Side-chain changes in an antibody Fv against a family 25 glycosyl hydrolase

The target is a family 25 glycosyl hydrolase from Selenomonadaceae, possibly a single domain of the full protein.

Target sequence: MKGIDVSYANGRVNWDAVAAAGYKFAICRCTYGRHGIDETFIENVNGAHAAGLQVGAYHYSYALNVSQAIEEAEHCRKVIEDAGVLLELPVWFDMEDADGYKVKNGFAFDPNEITAMCRAFLDNIQLNCGVYASFSWLTTYIDWQSLGCAVWNAEWGPGDDIKGMMWQYTDNQHIPGAGYFDANYIYES

Starting Fv: VH: QVQLVQSGAEVKKPGASVKVSCKASGYTFTDYYAHWVRQAPGQGLEWMGRILAVVGFTKYAPRLQDRVTMTRDTSTSTVYMELSSLRSEDTAVYYCARGTGLSPLEYWGQGTTVTVSS VL: DVVMTQSPLSLPVTLGQPASISCKSSQSLEQFVGDNFVHWFQQRPGQSPRRLIYKVSNRSSGVPDRFSGSGSGTDFTLKISRVEAEDVGVYYCMQNLEVPDTFGQGTRLEIK

Backbone model:
Amino acid sequence: MKGIDVSYANGRVNWDAVAAAGYKFAICRCTYGRHGIDETFIENVNGAHAAGLQVGAYHYSYALNVSQAIEEAEHCRKVIEDAGVLLELPVWFDMEDADGYKVKNGFAFDPNEITAMCRAFLDNIQLNCGVYASFSWLTTYIDWQSLGCAVWNAEWGPGDDIKGMMWQYTDNQHIPGAGYFDANYIYES
Amino acid sequence: QVQLVQSGAEVKKPGASVKVSCKASGYTFTDYYAHWVRQAPGQGLEWMGRILAVVGFTKYAPRLQDRVTMTRDTSTSTVYMELSSLRSEDTAVYYCARGTGLSPLEYWGQGTTVTVSS
Amino acid sequence: DVVMTQSPLSLPVTLGQPASISCKSSQSLEQFVGDNFVHWFQQRPGQSPRRLIYKVSNRSSGVPDRFSGSGSGTDFTLKISRVEAEDVGVYYCMQNLEVPDTFGQGTRLEIK
């Protein structure tokens, strides 16, 4: 089944148009870093549910070590609990460095440390969970096979070379009446 | 500016190997695929394969996969294509090209002529 | 392998007139999530190929707006609204949905 992922950056989403285009789920950003809360999280969860979509969440990591990844898991869990929302799909640990925060803060990019940070979040979130990362990170830094978790592979293009639970296949899907979104596929069966 | 500069022309005998280089500049080398495409004299274009620069992950055209090897050196931002057991029908211009999965083959090198003759 | 069939193979055109090139695939190029992975290239005499269009209808940077693409499934079209002298060359369609990536046989555009 196909779905979108959204955050504050998407503004107000026309959920009826998303559902009319055949999208069945939404992954909504909940938190980022140790203290950040996406102000659109509850609105997006409620909007997606009202349109009949299944909903999951993601957390954007700014962790520089295992201790910070644990703090991020506790923060994300508390925000979801306080929101009182129902999630049918996992909470995803988004492990990337798109804005260069880890580079700027002298992060060593050690594969063992990055995999341990993912492990720490997964072990401490206490909700159905998995790891989101690019194909390059999943093959360079993250030993996702040893983690034994659900995997959300970001590999934009015609094919998925991981075939975990979910595949992000584009960052620029046009949905008539709703705008542009990251688009995803969950493998059924 | 994005540039892909290829190694010079090669003349080879049947049964030999050739290794063509493609040096990249003007972009973050590790963010992209490099593709190899060849063109026999007077013929169309044939895709040979691609390599993801950051990890060295490759996909090859099945009819060439026994003879082609693609590698890269991230310290010099250079990709390589090696074709072994050369035949006269391997005489072609060999192009490297850069792209992503959503935007393939966007920038092309100047081409490298490989001539296979006895 | 997906076969890409172009027509016509030779296309003489009067300057300033429109041109249209057809590309048909041996199987649907629509990915199960709705995208079509068909791209168009121009090769001027003695030059490397240049990408004109990617994913059916997206023009590459620096490509004039007289070039446009359309189609879905198995039928795709490249159009030039007004042919200019610099448009002389060979045009190729290509798919990258299925490995190996495959090109059409080429369409030679010439000025009458």

The site combines helical residues (Phe135, Ser136, Thr139, Thr140), a loop including Trp156, Gly157, Pro158 and Asp161, and strands bearing Lys2, Trp167, Tyr169, Thr170 and Tyr185. Binder residues are marked VH or VL, and unmarked ones belong to the target. Numbering runs sequentially along each chain, not by an antibody scheme. Every complex here is a computed model, so the outcomes are predictions rather than measurements.

1. Tryptophan in place of VL Phe37, in CDR-L1, is predicted to be highly advantageous over the starting Fv. Both rings rest on Gly157 and Pro158, but the broader indole may better cover the backbone that glycine leaves exposed. VL Phe32 also gains Lys2 and takes over Tyr169 from VL Val33, while VH Leu102 loses Gly157. This mutant becomes the running best.

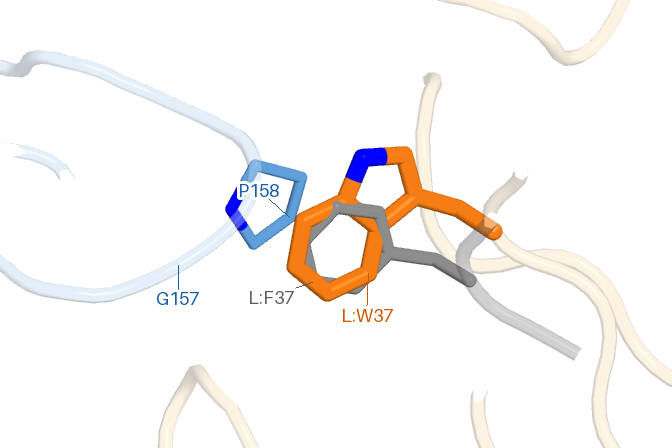
Tryptophan in place of VL Phe37 beside Gly157 and Pro158, with the old side chain gray, the new one orange and target residues blue. Dashes in these pictures mark polar contacts in a single prediction; a bond that most other predictions lack is treated as absent in the text.

2. Leucine in place of VH Val54 (CDR-H2), with tyrosine in place of VH Leu102 (CDR-H3), is expected to give a much weaker binder than the running best. The valine only grazes Ser136, whereas VH Leu102 lies against Trp156 and Thr170. The mutant cannot be placed reliably. Crowding by tyrosine is plausible, but either change could be responsible.

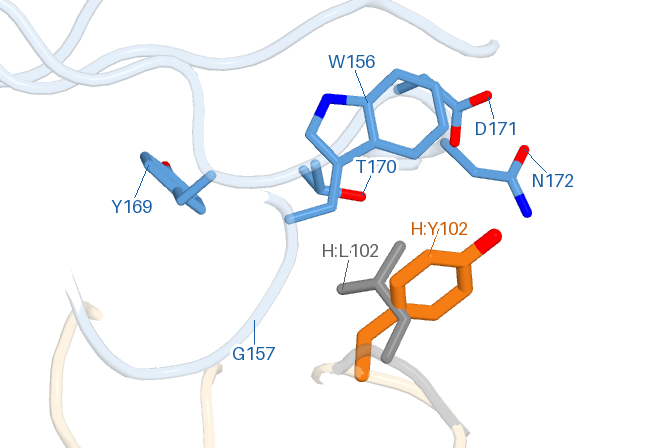
Tyrosine in place of VH Leu102, with target residues including Trp156, Gly157 and Thr170.

3. Threonine in place of VL Phe32, in CDR-L1, is predicted to be damaging. The ring reaches Lys2, Trp167, Tyr169 and Tyr185, while threonine keeps only Tyr185. VL Val33 picks up Lys2, Tyr169 and Tyr185, apparently without making up for the lost nonpolar surface.

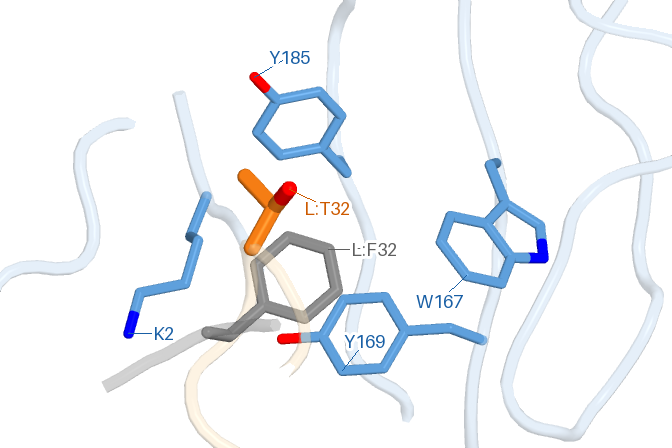
Threonine in place of VL Phe32, near Lys2, Trp167, Tyr169 and Tyr185.

4. With methionine in place of VL Trp37, the Fv is expected to be a far weaker binder. The indole's fit over Gly157 and Pro158 gives way to an uncertain binding mode. Methionine is hydrophobic too, so a flat, rigid face is probably what matters here.

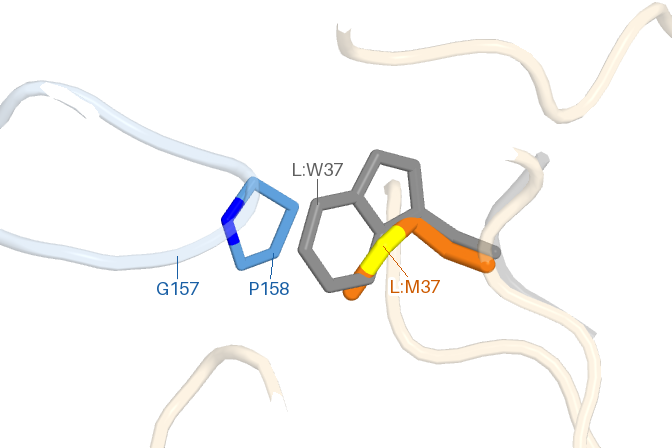
Methionine in place of VL Trp37, overlaid on the earlier pose beside Gly157 and Pro158.

5. Isoleucine in place of VH Val55 (CDR-H2) and serine in place of VL Phe32 are together predicted to be damaging. Isoleucine keeps valine's contacts with Ser136 and Thr140. Serine gives up the ring's packing and merely brushes Tyr185, though VL Val33 gains Tyr169 and Tyr185. The resemblance to mutant 3 points toward serine without proving it.

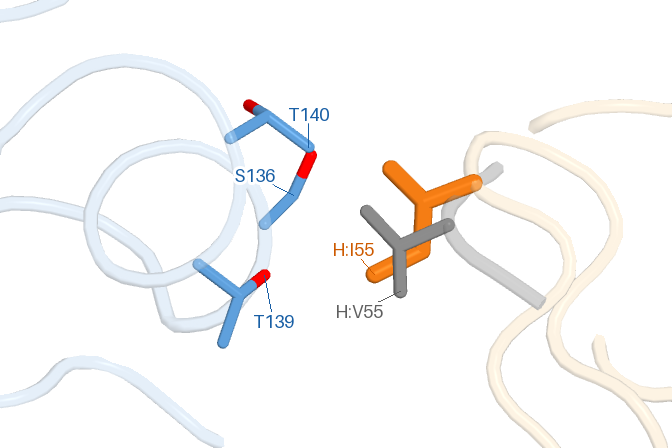
Isoleucine in place of VH Val55, near Ser136, Thr139 and Thr140.

6. Phenylalanine in place of VL Gln31 plus asparagine in place of VL Trp37, both in CDR-L1, is predicted to be severely damaging. Glutamine hydrogen-bonds to the Pro158 backbone and leans on Pro158 and Trp167. Phenylalanine's side chain cannot form that bond, and asparagine lacks the indole's broad face. No dependable complex emerges, perhaps because both holds on the loop go at once.

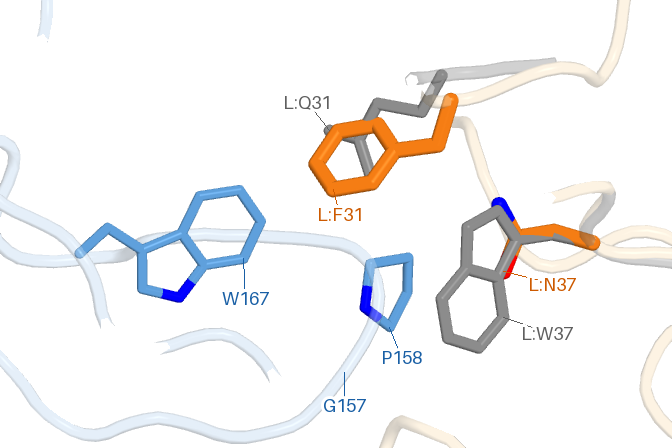
Phenylalanine in place of VL Gln31 and asparagine in place of VL Trp37, overlaid on the earlier pose with Gly157, Pro158 and Trp167.

7. Leucine in place of VH Phe57, in CDR-H2, is expected to make a much weaker binder. The original ring sits against Phe135 and Asp161, and the mutant's placement is unclear. Since leucine is still nonpolar, the ring's reach or its aromatic pairing with Phe135 seems important.

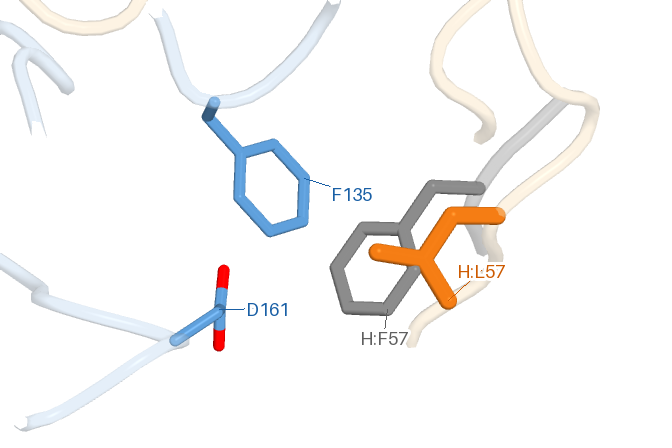
Leucine in place of VH Phe57, beside Phe135 and Asp161.

8. For methionine in place of VH Phe57 with histidine in place of VH Gly101 (CDR-H3), the predicted effect is very damaging. The ring against Phe135 goes, and bulk arrives where glycine skims Trp156, Gly157 and Pro158. Either could hurt, and the model is too uncertain to show new contacts.

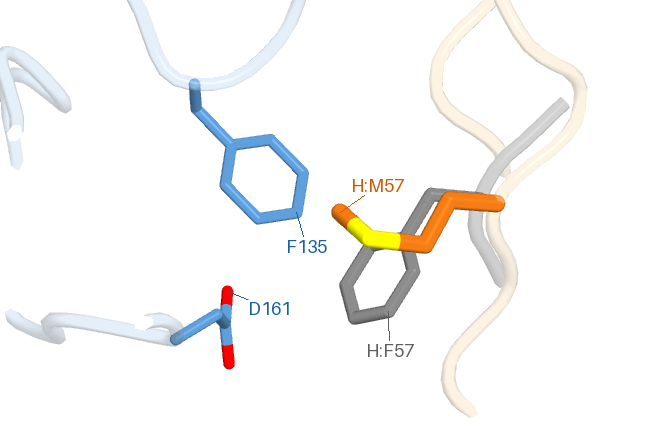
Methionine in place of VH Phe57, overlaid on the earlier pose with Phe135 and Asp161.

9. Asparagine in place of VH Val55, together with isoleucine in place of VL Phe32, is predicted to be advantageous. Asparagine trades packing against Ser136 and Thr140 for a hydrogen bond to Thr139, which suits this hydroxyl-rich patch. Isoleucine keeps only Tyr185, while VL Val33 gains Lys2, Tyr169 and Tyr185. That VL pattern matches mutant 3, so the benefit may come from the new bond, isoleucine's greater hydrophobicity, or both. Both changes join the running best.

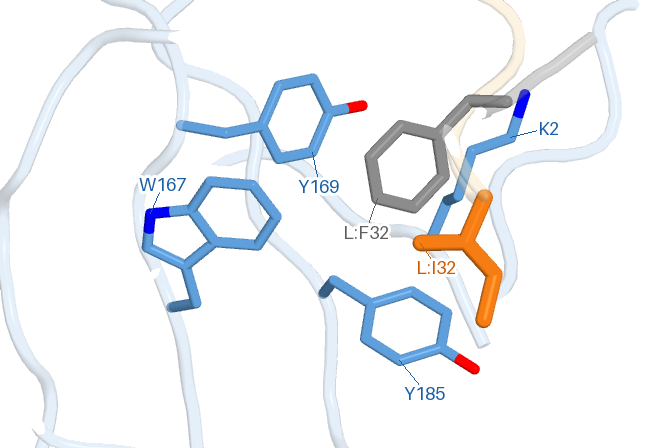
Isoleucine in place of VL Phe32, near Lys2, Trp167, Tyr169 and Tyr185.

10. The mutant with asparagine in place of VL Gln31 is expected to be a stronger binder. The shorter amide keeps the bond to the Pro158 backbone but sheds packing against Pro158 and Trp167. VL Ile32 now reaches Trp167 and the VL Val33 backbone hydrogen-bonds to Lys2, although VH Phe57 loses Asp161. Shortening may let CDR-L1 settle more snugly, and the change is carried forward.

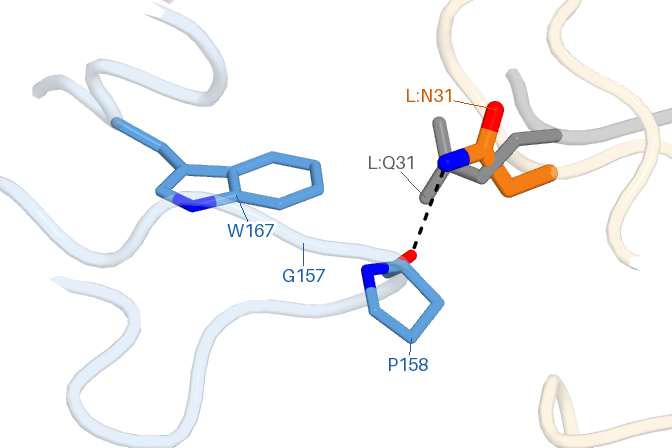
Asparagine in place of VL Gln31, beside Gly157, Pro158 and Trp167.

11. Lysine in place of VL Ile32 with valine in place of VL Asn96 (CDR-L3) is predicted to be strongly damaging. Lysine retains Tyr185 but exchanges Trp167 for Tyr187, while either residue at VL 96 hardly meets Pro158. A flexible, charged side chain may suit this aromatic patch poorly, though lysine is not tested alone.

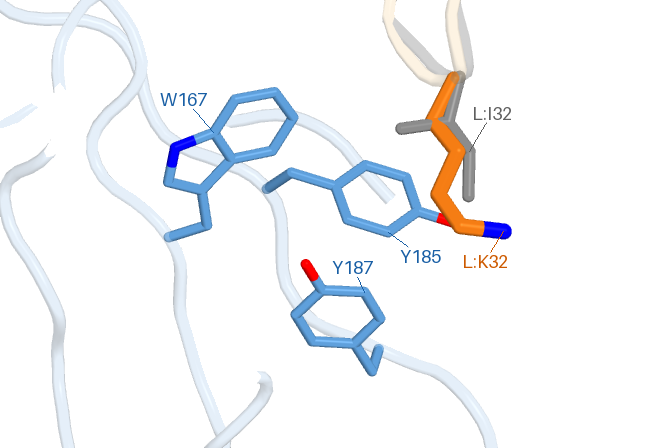
Lysine in place of VL Ile32, near Trp167, Tyr185 and Tyr187.

12. Histidine in place of VL Asn31 is expected to yield a weaker binder. It keeps the Pro158 backbone bond and restores packing against Pro158 and Trp167, and VH Phe57 regains Asp161. However, VL Ile32 loses Trp167 and VL Val33 loses its bond to Lys2. As with glutamine, extra bulk seems to cost the neighbours more than it contributes.

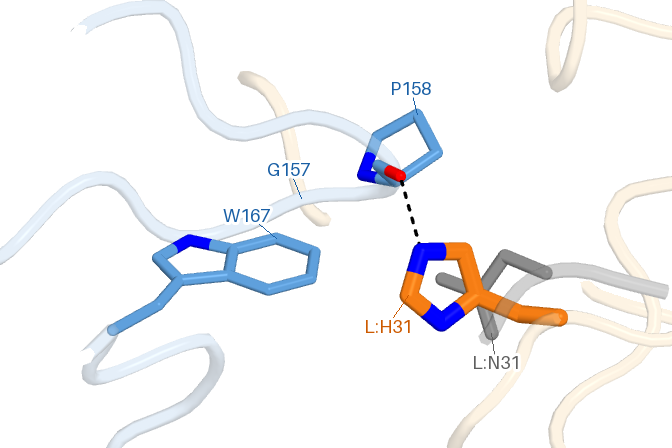
Histidine in place of VL Asn31, beside Gly157, Pro158 and Trp167.

13. Pairing lysine in place of VL Ile32 with serine in place of VL Asn96 is predicted to be damaging. Lysine again swaps Trp167 for Tyr187, and serine, like asparagine, only grazes Pro158. The penalty is smaller than in mutant 11, so serine appears preferable to valine at VL 96, for reasons the contacts do not reveal.

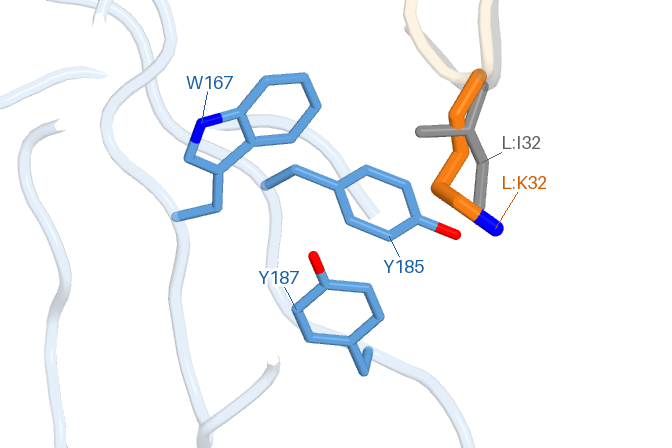
Lysine in place of VL Ile32, with Trp167, Tyr185 and Tyr187.

14. With phenylalanine in place of VH Tyr33 (CDR-H1) and isoleucine in place of VL Asn31, a much weaker binder is expected. The tyrosine makes only glancing contact with Glu155, whereas the asparagine bonds to the Pro158 backbone. Losing that bond is a likely cause, but the changes are not separated and no trustworthy pose results.

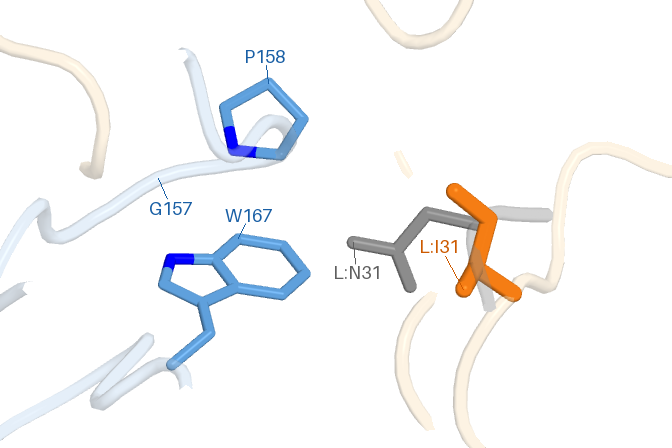
Isoleucine in place of VL Asn31, near Gly157, Pro158 and Trp167.

15. Tyrosine in place of VL Ile32 and methionine in place of VL Val33, adjacent in CDR-L1, are predicted to be highly damaging. Tyrosine keeps Trp167 and Tyr185, and methionine adds Trp167 to valine's contacts with Lys2, Tyr169 and Tyr185. Yet the backbone bond to Lys2 disappears, possibly because the larger pair displaces the loop.

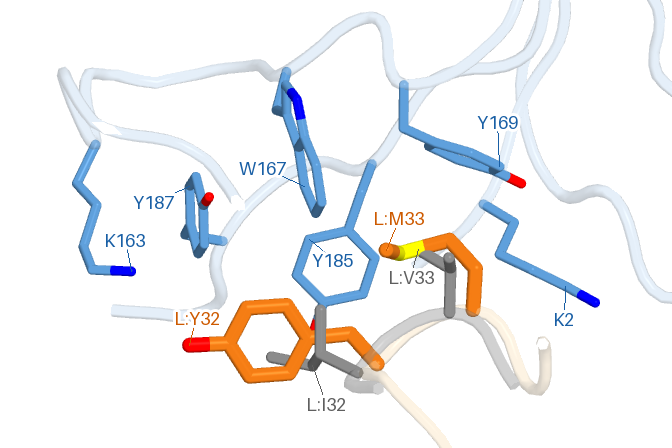
Tyrosine in place of VL Ile32 and methionine in place of VL Val33, with target residues including Lys2, Trp167, Tyr169 and Tyr185.

16. Aspartate in place of VH Leu52, in CDR-H2, is predicted to be tolerated, with essentially no change. Leucine touches Phe135, while aspartate finds no lasting partner, suggesting that this contact contributes little. The running best keeps leucine.

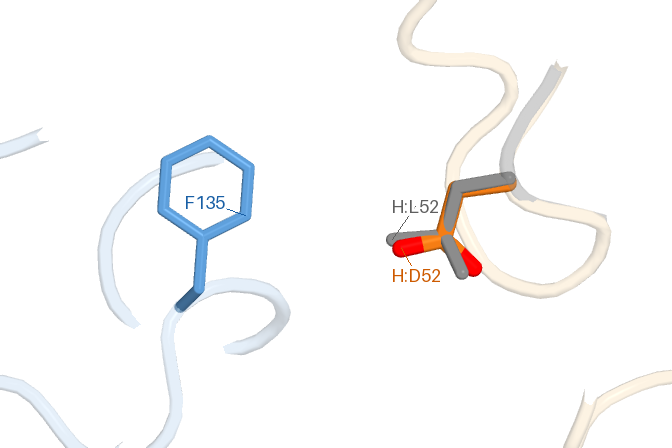
Aspartate in place of VH Leu52, beside Phe135.

The overall best is mutant 10, which carries VH Asn55 and VL Asn31, Ile32 and Trp37. Its interface is modelled with confidence, and it is expected to be a much stronger binder than the starting Fv.

Final Fv: VH: QVQLVQSGAEVKKPGASVKVSCKASGYTFTDYYAHWVRQAPGQGLEWMGRILAVNGFTKYAPRLQDRVTMTRDTSTSTVYMELSSLRSEDTAVYYCARGTGLSPLEYWGQGTTVTVSS VL: DVVMTQSPLSLPVTLGQPASISCKSSQSLENIVGDNWVHWFQQRPGQSPRRLIYKVSNRSSGVPDRFSGSGSGTDFTLKISRVEAEDVGVYYCMQNLEVPDTFGQGTRLEIK

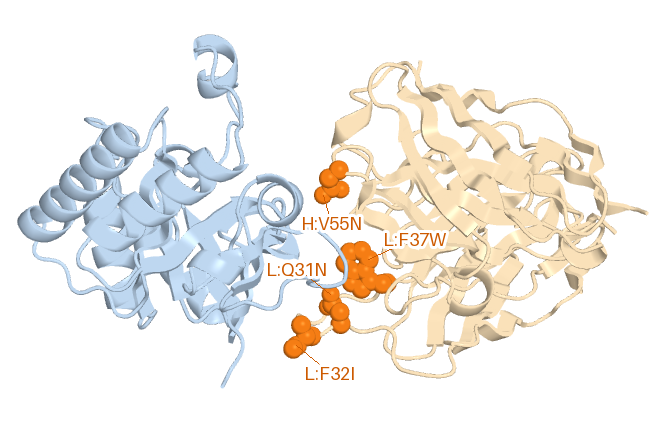
The whole final complex, with the target pale blue, the binder pale orange and side chains that differ from the start as orange spheres.

For this target, the predictions favor aromatic faces at two positions: VL Trp37 over Gly157 and Pro158, and VH Phe57 against Phe135. They also favor a short hydrogen-bonding side chain at VL 31 for the Pro158 backbone, followed by nonpolar VL Ile32 and compact VL Val33 against the aromatic strands and Lys2. VH Asn55 offers Thr139 a polar partner, though its benefit is seen only together with VL Ile32. VH Leu102 against Trp156 and Thr170 and the salt bridge from VH Lys59 to Asp161 complete the core, with neither tested alone, while VH 52 appears forgiving.

The predictions argue against removing either aromatic anchor, enlarging VL 31, placing small polar or charged residues at VL 32, or enlarging VL 32 and VL 33 together. Extra packing in CDR-L1 is not favored when the backbone bond to Lys2 is lost along the way.